The target is a type II toxin-antitoxin system VapC family toxin from Sphingomonas sp.

Target sequence: MSLLVVDASVVGPLVFEDERSTLTPAIEALIASQDCSTAAHWPLEVANLILMGVRRGRALVADAQQAFELLDGLGLALDTETGTRAWSASYQLASKHRLTLYDAAYLELAKRSSAGLLSLDKRLVEAALSEGVAVPVLP

Starting binder sequence: QYGPAQKELVFKLFRMNKDELEEFFSSPEAAEEFAAVRRELGSPREARRFARRILSRNRNIREILGENIDEFLDKFFGQ

Here is the predicted structure of the unmutated complex.
């Protein structure tokens, strides 16, 4: 059974009207068909993504609370080692690939777990590929 | 970790508006989706608990079913 790490970027197509596309069902299918995990800071990033999008006038598919209930209902596993890796492997990956530490933590988790990485962030995807982390193909 | 049938049900329920949900609940598709969850969990009691949690956290579904969630679930999971 494959393990898939997801970052915050995958939430946009699930919750914002202006990001709905052929990517949306593909992202849903990948999340549904595989065991998924994410870094401990993912809830904060997701909440901030939604908060800032609403502040900028972007339309949610429903509303913020229903978006949170959807995401909570998916049962994603939160990594318990995100913080303990921050000053070691995650920092080294961030420095090597010129990523934010927050992005590097998703990559570190994928490496440590021998998991694939699902992300819409091009720089994070490029770093993942260069580290030998599988990245699912999206339409 | 939730299995594919559980996550597929969550995605389906949360993408539908009230009219679509009413139509879904009236269709044989609803029975098929709940049966898939029951097969995945291997326990009607566990499947009912999961379904109840997800249905009750969806605002549109609460407005459609209200106090009748348990009667609705009896159709698919028994008493």
């Amino acid at each position: 059974m494959s393990l898939l790490v997801v970052d915050a970027s995958v939430v946009g197509p699930l919750v914002f009207e202006d990001e709905r596309s052929t990517l949306t069902p593909a992202i849903e299918a990948l999340i549904a068909s595989q065991d998924c995990s994410t870094a401990a800071h993912w809830p904060l990033e997701v909440a901030n993504l939604i908060l800032m999008g609403v502040r900028r006038g972007r339309a949610l598919v429903a509303d913020a609370q229903q978006a949170f209930e959807l995401l909570d209902g998916l049962g994603l596993a939160l990594d318990t080692e995100t913080g303990t890796r921050a000053w070691s492997a995650s920092y080294q990956l961030a420095s090597k690939h010129r990523l934010t530490l927050y992005d590097a933590a998703y990559l570190e988790l994928a490496k440590r777990s021998s998991a694939g990485l699902l992300s819409l962030d091009k720089r994070l995807v490029e770093a993942a590929l260069s580290e030998g982390v599988a990245v699912p193909v999206l339409p | 970790q939730y299995g594919p049938a559980q996550k597929e049900l969550v995605f389906k329920l949360f993408r539908m508006n009230k009219d679509e949900l009413e139509e879904f609940f009236s269709s044989p598709e609803a029975a098929e989706e709940f049966a898939a969850v029951r097969r995945e969990l291997g326990s009607p009691r566990e499947a009912r608990r999961f379904a109840r949690r997800i249905l009750s956290r969806n605002r549109n579904i609460r407005e459609i079913l209200g106090e009748n969630i348990d009667e609705f679930l009896d159709k698919f999971f028994g008493q």

All structures and binding outcomes here are computed predictions, with no measurements behind them.

## Round 1: F11V/R59N

The starting binder is the template, the best design so far. Its F11, in helix 1, rests against target L14, E28, I31, L70 and L74. Its R59, in helix 5, forms a salt bridge with target D63 and contacts Q66. Is predicted binding gained or reduced with F11V/R59N?

Reduced, sharply. V11 reaches only target E28 and L74, while N59 trades the salt bridge for a hydrogen bond. Valine is probably too small for this mostly hydrophobic patch, though either mutation could contribute.

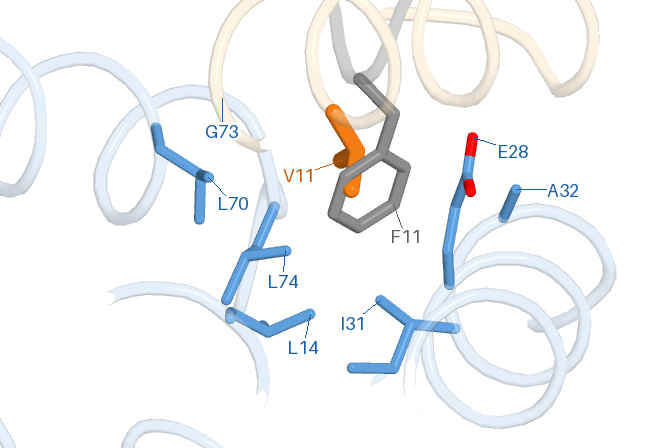
F11V beside target L14, I31, L70 and L74, with the old side chain gray, the new one orange and target residues blue. Here and below, any dashes link polar atoms that lie close in one sampled model; a bond that most other predictions lack is treated as absent in the text.

## Round 2: Q1M/F11Y

Binder Q1, in the N-terminal loop, touches target D35 and hydrogen-bonds to the backbone of C36. F11 covers the hydrophobic patch. What's the verdict on Q1M/F11Y?

Unfavourable, with much weaker predicted binding. The variant cannot be placed reliably, so its contacts are unknown. Tyrosine may push a hydroxyl among nonpolar side chains, and methionine lacks glutamine's hydrogen-bonding amide.

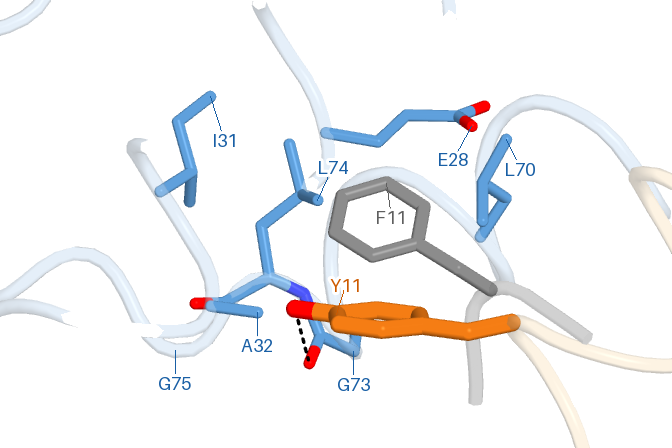
F11Y near target E28, I31, L70 and L74.

## Round 3: Q1K/F14L

Binder Q1 meets the target strand at D35 and C36, and F14, in helix 1, leans on target E69 and L70. Does Q1K/F14L reduce the binder's predicted affinity?

Yes, it seems to fall steeply, and no dependable binding arrangement emerges. Leucine may cover L70 less well than a broad ring, but lysine's share of the loss is unknown.

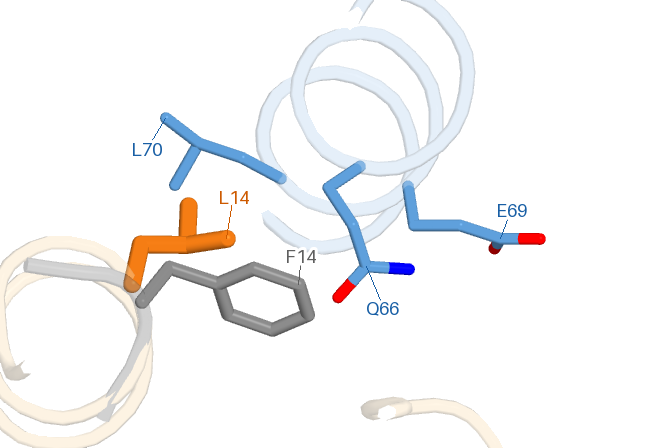
F14L, laid onto the template's pose, near target Q66, E69 and L70.

## Round 4: Q1S/R59L

Binder Q1 bonds to the target's C36 backbone. R59 pairs with target D63, and its own backbone hydrogen-bonds to Q66. Any predicted binding penalty from Q1S/R59L?

None, and no bonus either, so the template stays. S1 keeps the C36 bond, and L59 keeps the Q66 bond while losing the salt bridge. That charge pair looks dispensable, unless serine makes up for it.

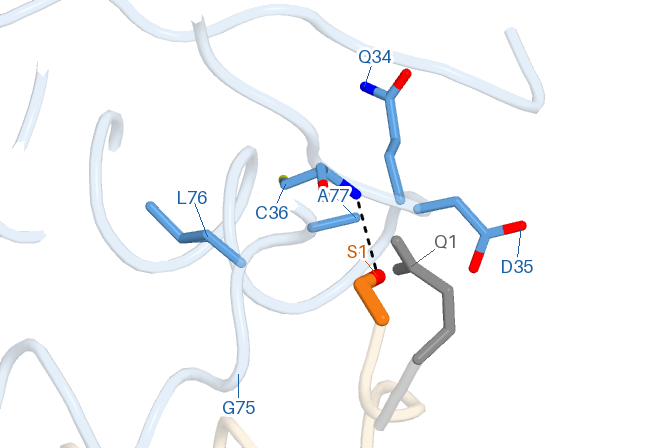
Q1S beside target D35, C36 and L76.

## Round 5: Q1N/N17P

Binder Q1 contacts target D35 and C36, while N17 sits in a loop with no regular target partner. Suppose you are deciding whether to order Q1N/N17P: is it predicted to bind better or worse than the template?

Neither; it's about the same, and is not kept. N1 reproduces glutamine's contacts, and P17 stays off the target. A shorter amide apparently serves equally well here.

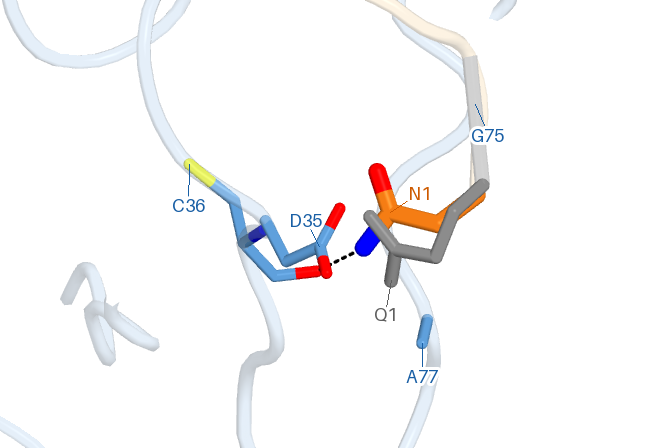
Q1N next to target D35 and C36.

## Round 6: Y2W/I54K

Binder Y2, in the N-terminal loop, lies across target G73, L74 and G75, where a helix ends. I54, in helix 4, just grazes G73. Is predicted binding gained or reduced with Y2W/I54K?

Greatly reduced. W2 touches only G73, and K54 makes no lasting contact. Binder V10 loses target L74, and F14 shifts from E69 toward V61 and Q66. The bulkier ring or the new charge may unsettle helix 1.

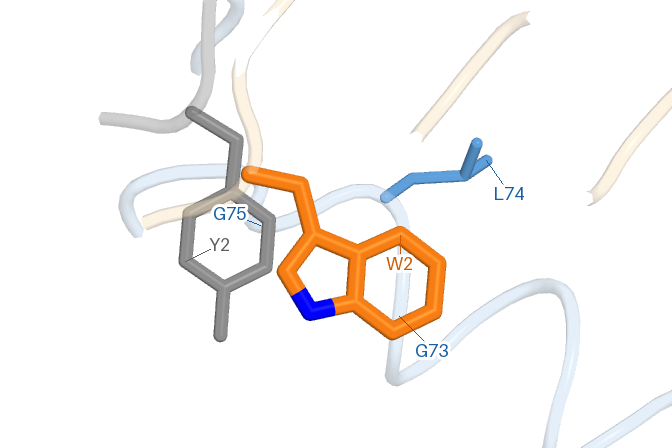
Y2W by target G73, L74 and G75.

## Round 7: L55F/F72Y

Binder L55, in helix 4, and F72, in helix 6, have no persistent contact with the target. What's the verdict on L55F/F72Y?

Neutral. Predicted binding is essentially unchanged, and the template stays. Neither new ring engages the target, which probably explains the lack of effect.

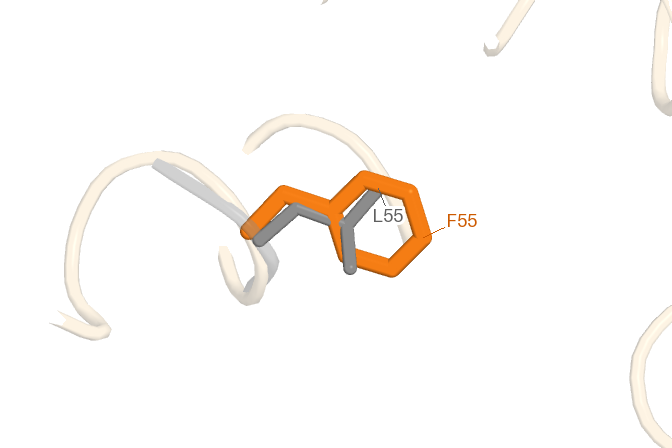
L55F, with no target residue close enough to be drawn.

## Round 8: R15Y/R59Q

Binder R15, in helix 1, forms a salt bridge with target E28, as R59 does with D63. Does R15Y/R59Q reduce predicted affinity?

Yes, it seems to drop a long way. Y15 hydrogen-bonds to target R20, E28 and the L14 backbone, and Q59 holds on to Q66, but both salt bridges vanish. Binder F14 also slips off target E69. Since round 4 tolerates losing the D63 bridge, R15Y is the likelier cause: its new contacts may not repay the lost charge pair.

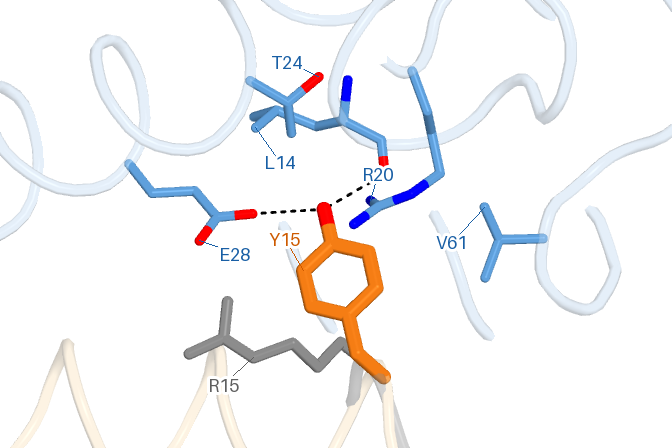
R15Y among target L14, R20, E28 and V61.

## Round 9: Q1L/R57L

Binder Q1 bonds to the target's C36 backbone. R57, in helix 4, forms a salt bridge with target E69 and uses its backbone to hydrogen-bond to Q66. Any predicted binding penalty from Q1L/R57L?

Yes, a clear but moderate one. L1 touches D35 and L57 touches E69 and D72, but the old polar links are gone. Binder R59 also loses its bonds to D63 and Q66. Leucine probably suits these polar, acidic surfaces poorly.

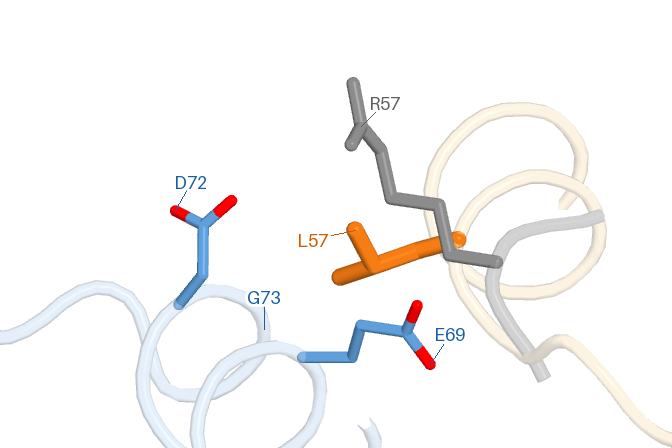
R57L facing target E69, D72 and G73.

## Round 10: K7Y/R59I

Binder K7, in helix 1, lies along target I31, A32 and L74 and hydrogen-bonds to the backbones of I31 and Q34. R59 contacts D63 and Q66. Before ordering K7Y/R59I, would you expect it to bind better or worse than the template?

Worse; predicted binding drops heavily, and the modelled position is unreliable. Lysine offers a slim nonpolar stem and an amine suited to backbone carbonyls, a combination tyrosine likely cannot mimic. Isoleucine at 59 may add to the loss.

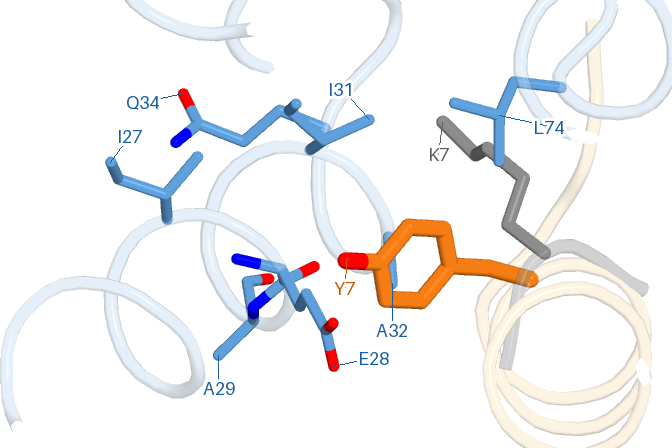
K7Y, laid onto the template's pose, near target I31, A32, Q34 and L74.

## Round 11: F11E/R15H

Binder F11 covers the target's hydrophobic patch beside E28, the salt-bridge partner of R15. Is predicted binding gained or reduced with F11E/R15H?

Severely reduced, with no trustworthy model of the complex. Glutamate would put a negative charge near both nonpolar residues and E28, while the shorter, mostly neutral histidine is probably a poor stand-in for arginine.

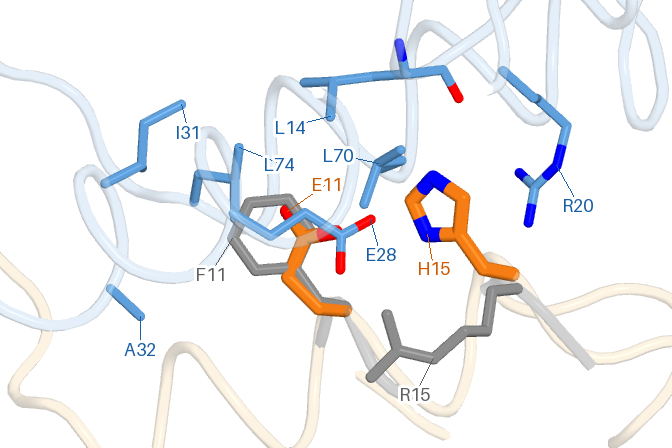
F11E/R15H, laid onto the template's pose, near target L14, E28, I31, L70 and L74.

## Round 12: Y2N/R53W

Binder Y2 spans target G73 to G75, and R53, in helix 4, only brushes D72. What's the verdict on Y2N/R53W?

Favourable: predicted binding improves, and this variant becomes the template. N2 hydrogen-bonds to the target's G73 backbone and touches L74, W53 settles against G73, and binder V10 gains contact with L70. Glycine leaves the backbone exposed, which plausibly suits both a small amide and a flat ring. Their separate contributions are unknown.

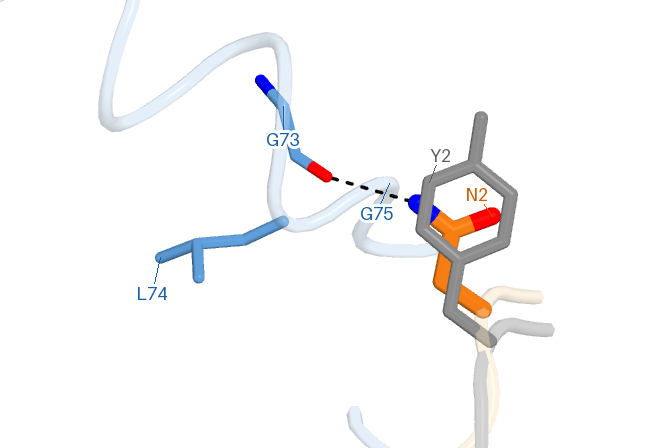
Y2N alongside target G73, L74 and G75.

## Round 13: Q1S/M16L

In the new template, Q1 still contacts target D35 and C36, and the loop residue M16 has no consistent target contact. Does Q1S/M16L reduce predicted affinity?

No, it seems to increase, and both mutations join the template. S1 keeps the C36 bond, hydrogen-bonds to D35 through side chain and backbone, and touches L76. Binder N2 gains a backbone-to-backbone bond with target L74, while L16 stays off the interface. Serine may let the terminus nestle closer. Yet Q1S/R59L brought no gain in round 4, so the benefit could depend on N2 or R59, or come from M16L.

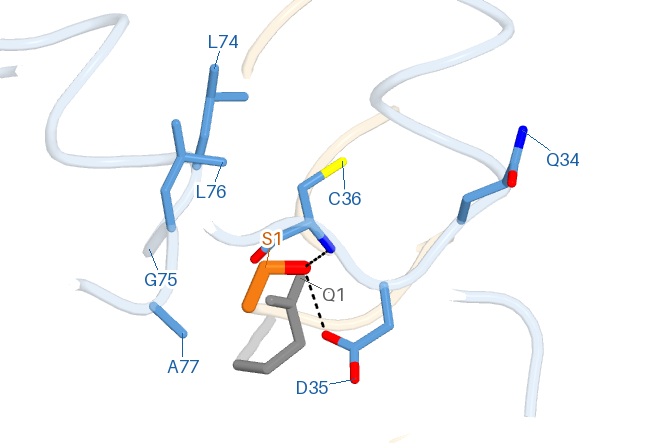
Q1S near target D35, C36, L74 and L76.

## Round 14: F11N/R59K

Binder F11 now touches target A32 as well as its original patch, and R59 still pairs with D63. Any predicted binding penalty from F11N/R59K?

Yes, a large one, and the binder's placement becomes uncertain. Lysine preserves the positive charge, so suspicion falls mainly on a small, polar asparagine facing hydrophobic residues.

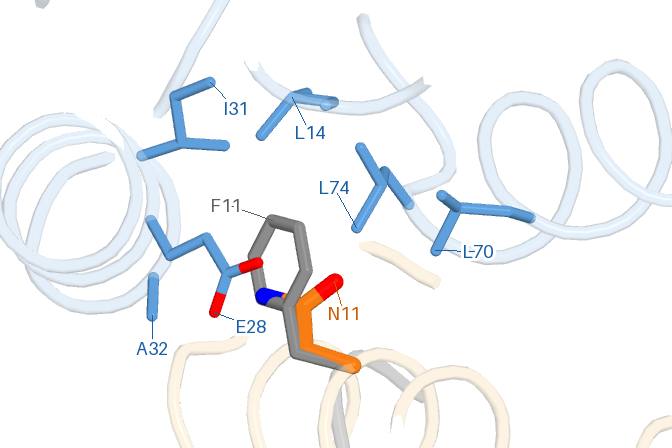
F11N, laid onto the template's pose, near target L14, I31, A32, L70 and L74.

## Round 15: N2Q/R15V

Binder N2 hydrogen-bonds to the target backbone from G73 to G75, and R15 pairs with target E28. If you ordered N2Q/R15V, should you expect better or worse binding than the template's?

Much worse, by prediction, and no reliable complex is found. Valine cannot form the salt bridge, and the longer glutamine may overshoot G73. Either could be responsible.

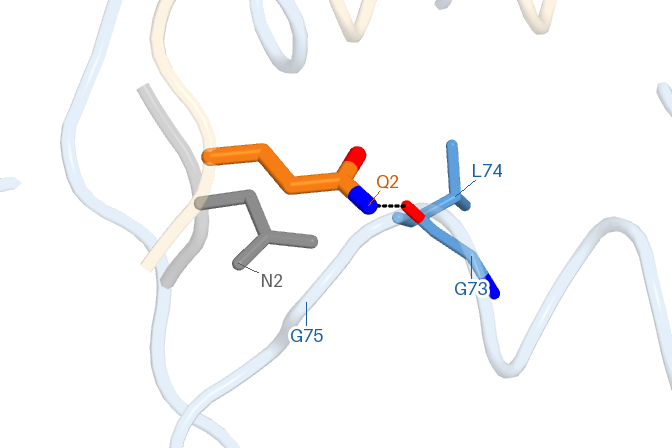
N2Q close to target G73, L74 and G75.

## Round 16: F11M/R59H

Binder F11 contacts target L14, E28, I31, A32, L70 and L74, while R59 contacts D63 and Q66. Is predicted binding gained or reduced with F11M/R59H?

Reduced by a wide margin. M11 retains only E28, I31 and L74, H59 keeps Q66 but not D63, and binder N2 loses its backbone bond to target L74. Hydrophobicity alone seems insufficient at position 11, where the ring's breadth probably matters, although histidine may contribute to the loss.

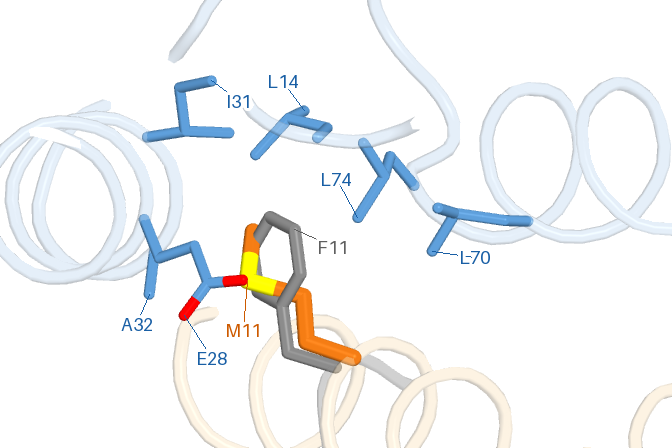
F11M amid target L14, E28, I31, A32, L70 and L74.

## What this target wants

The best design is the round 13 template, carrying Q1S/Y2N/M16L/R53W, and it is predicted to bind far better than the starting binder.

Final binder sequence: SNGPAQKELVFKLFRLNKDELEEFFSSPEAAEEFAAVRRELGSPREARRFARWILSRNRNIREILGENIDEFLDKFFGQ

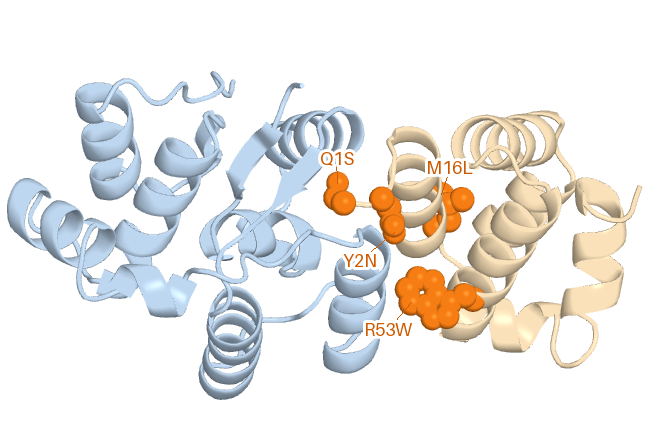
The final complex, with the target pale blue, the binder pale orange and side chains that differ from the start as orange spheres.

Every round pairs mutations, so preferences at single positions are inferences. The predictions favour an interface built on binder helix 1, with phenylalanine at 11 covering target L14, I31, L70 and L74, flanked by nonpolar V10 and F14. They also favour lysine at 7 for the backbone of target I31 and Q34, and arginine at 15 for E28.

At the binder's N-terminus, they favour small polar side chains: serine at 1 for target D35 and C36, and asparagine at 2 for the G73 backbone. In helix 4, they favour tryptophan at 53 against target D72 and G73, and arginine at 57 for the acidic E69 and D72. Position 59 appears more forgiving, perhaps because its bond to target Q66 comes from the backbone.

Above all, the predictions argue against replacing F11 or R15, since every variant that does so fares far worse. They also caution against removing the charge at 7 or 57, shrinking F14, or putting tryptophan at 2.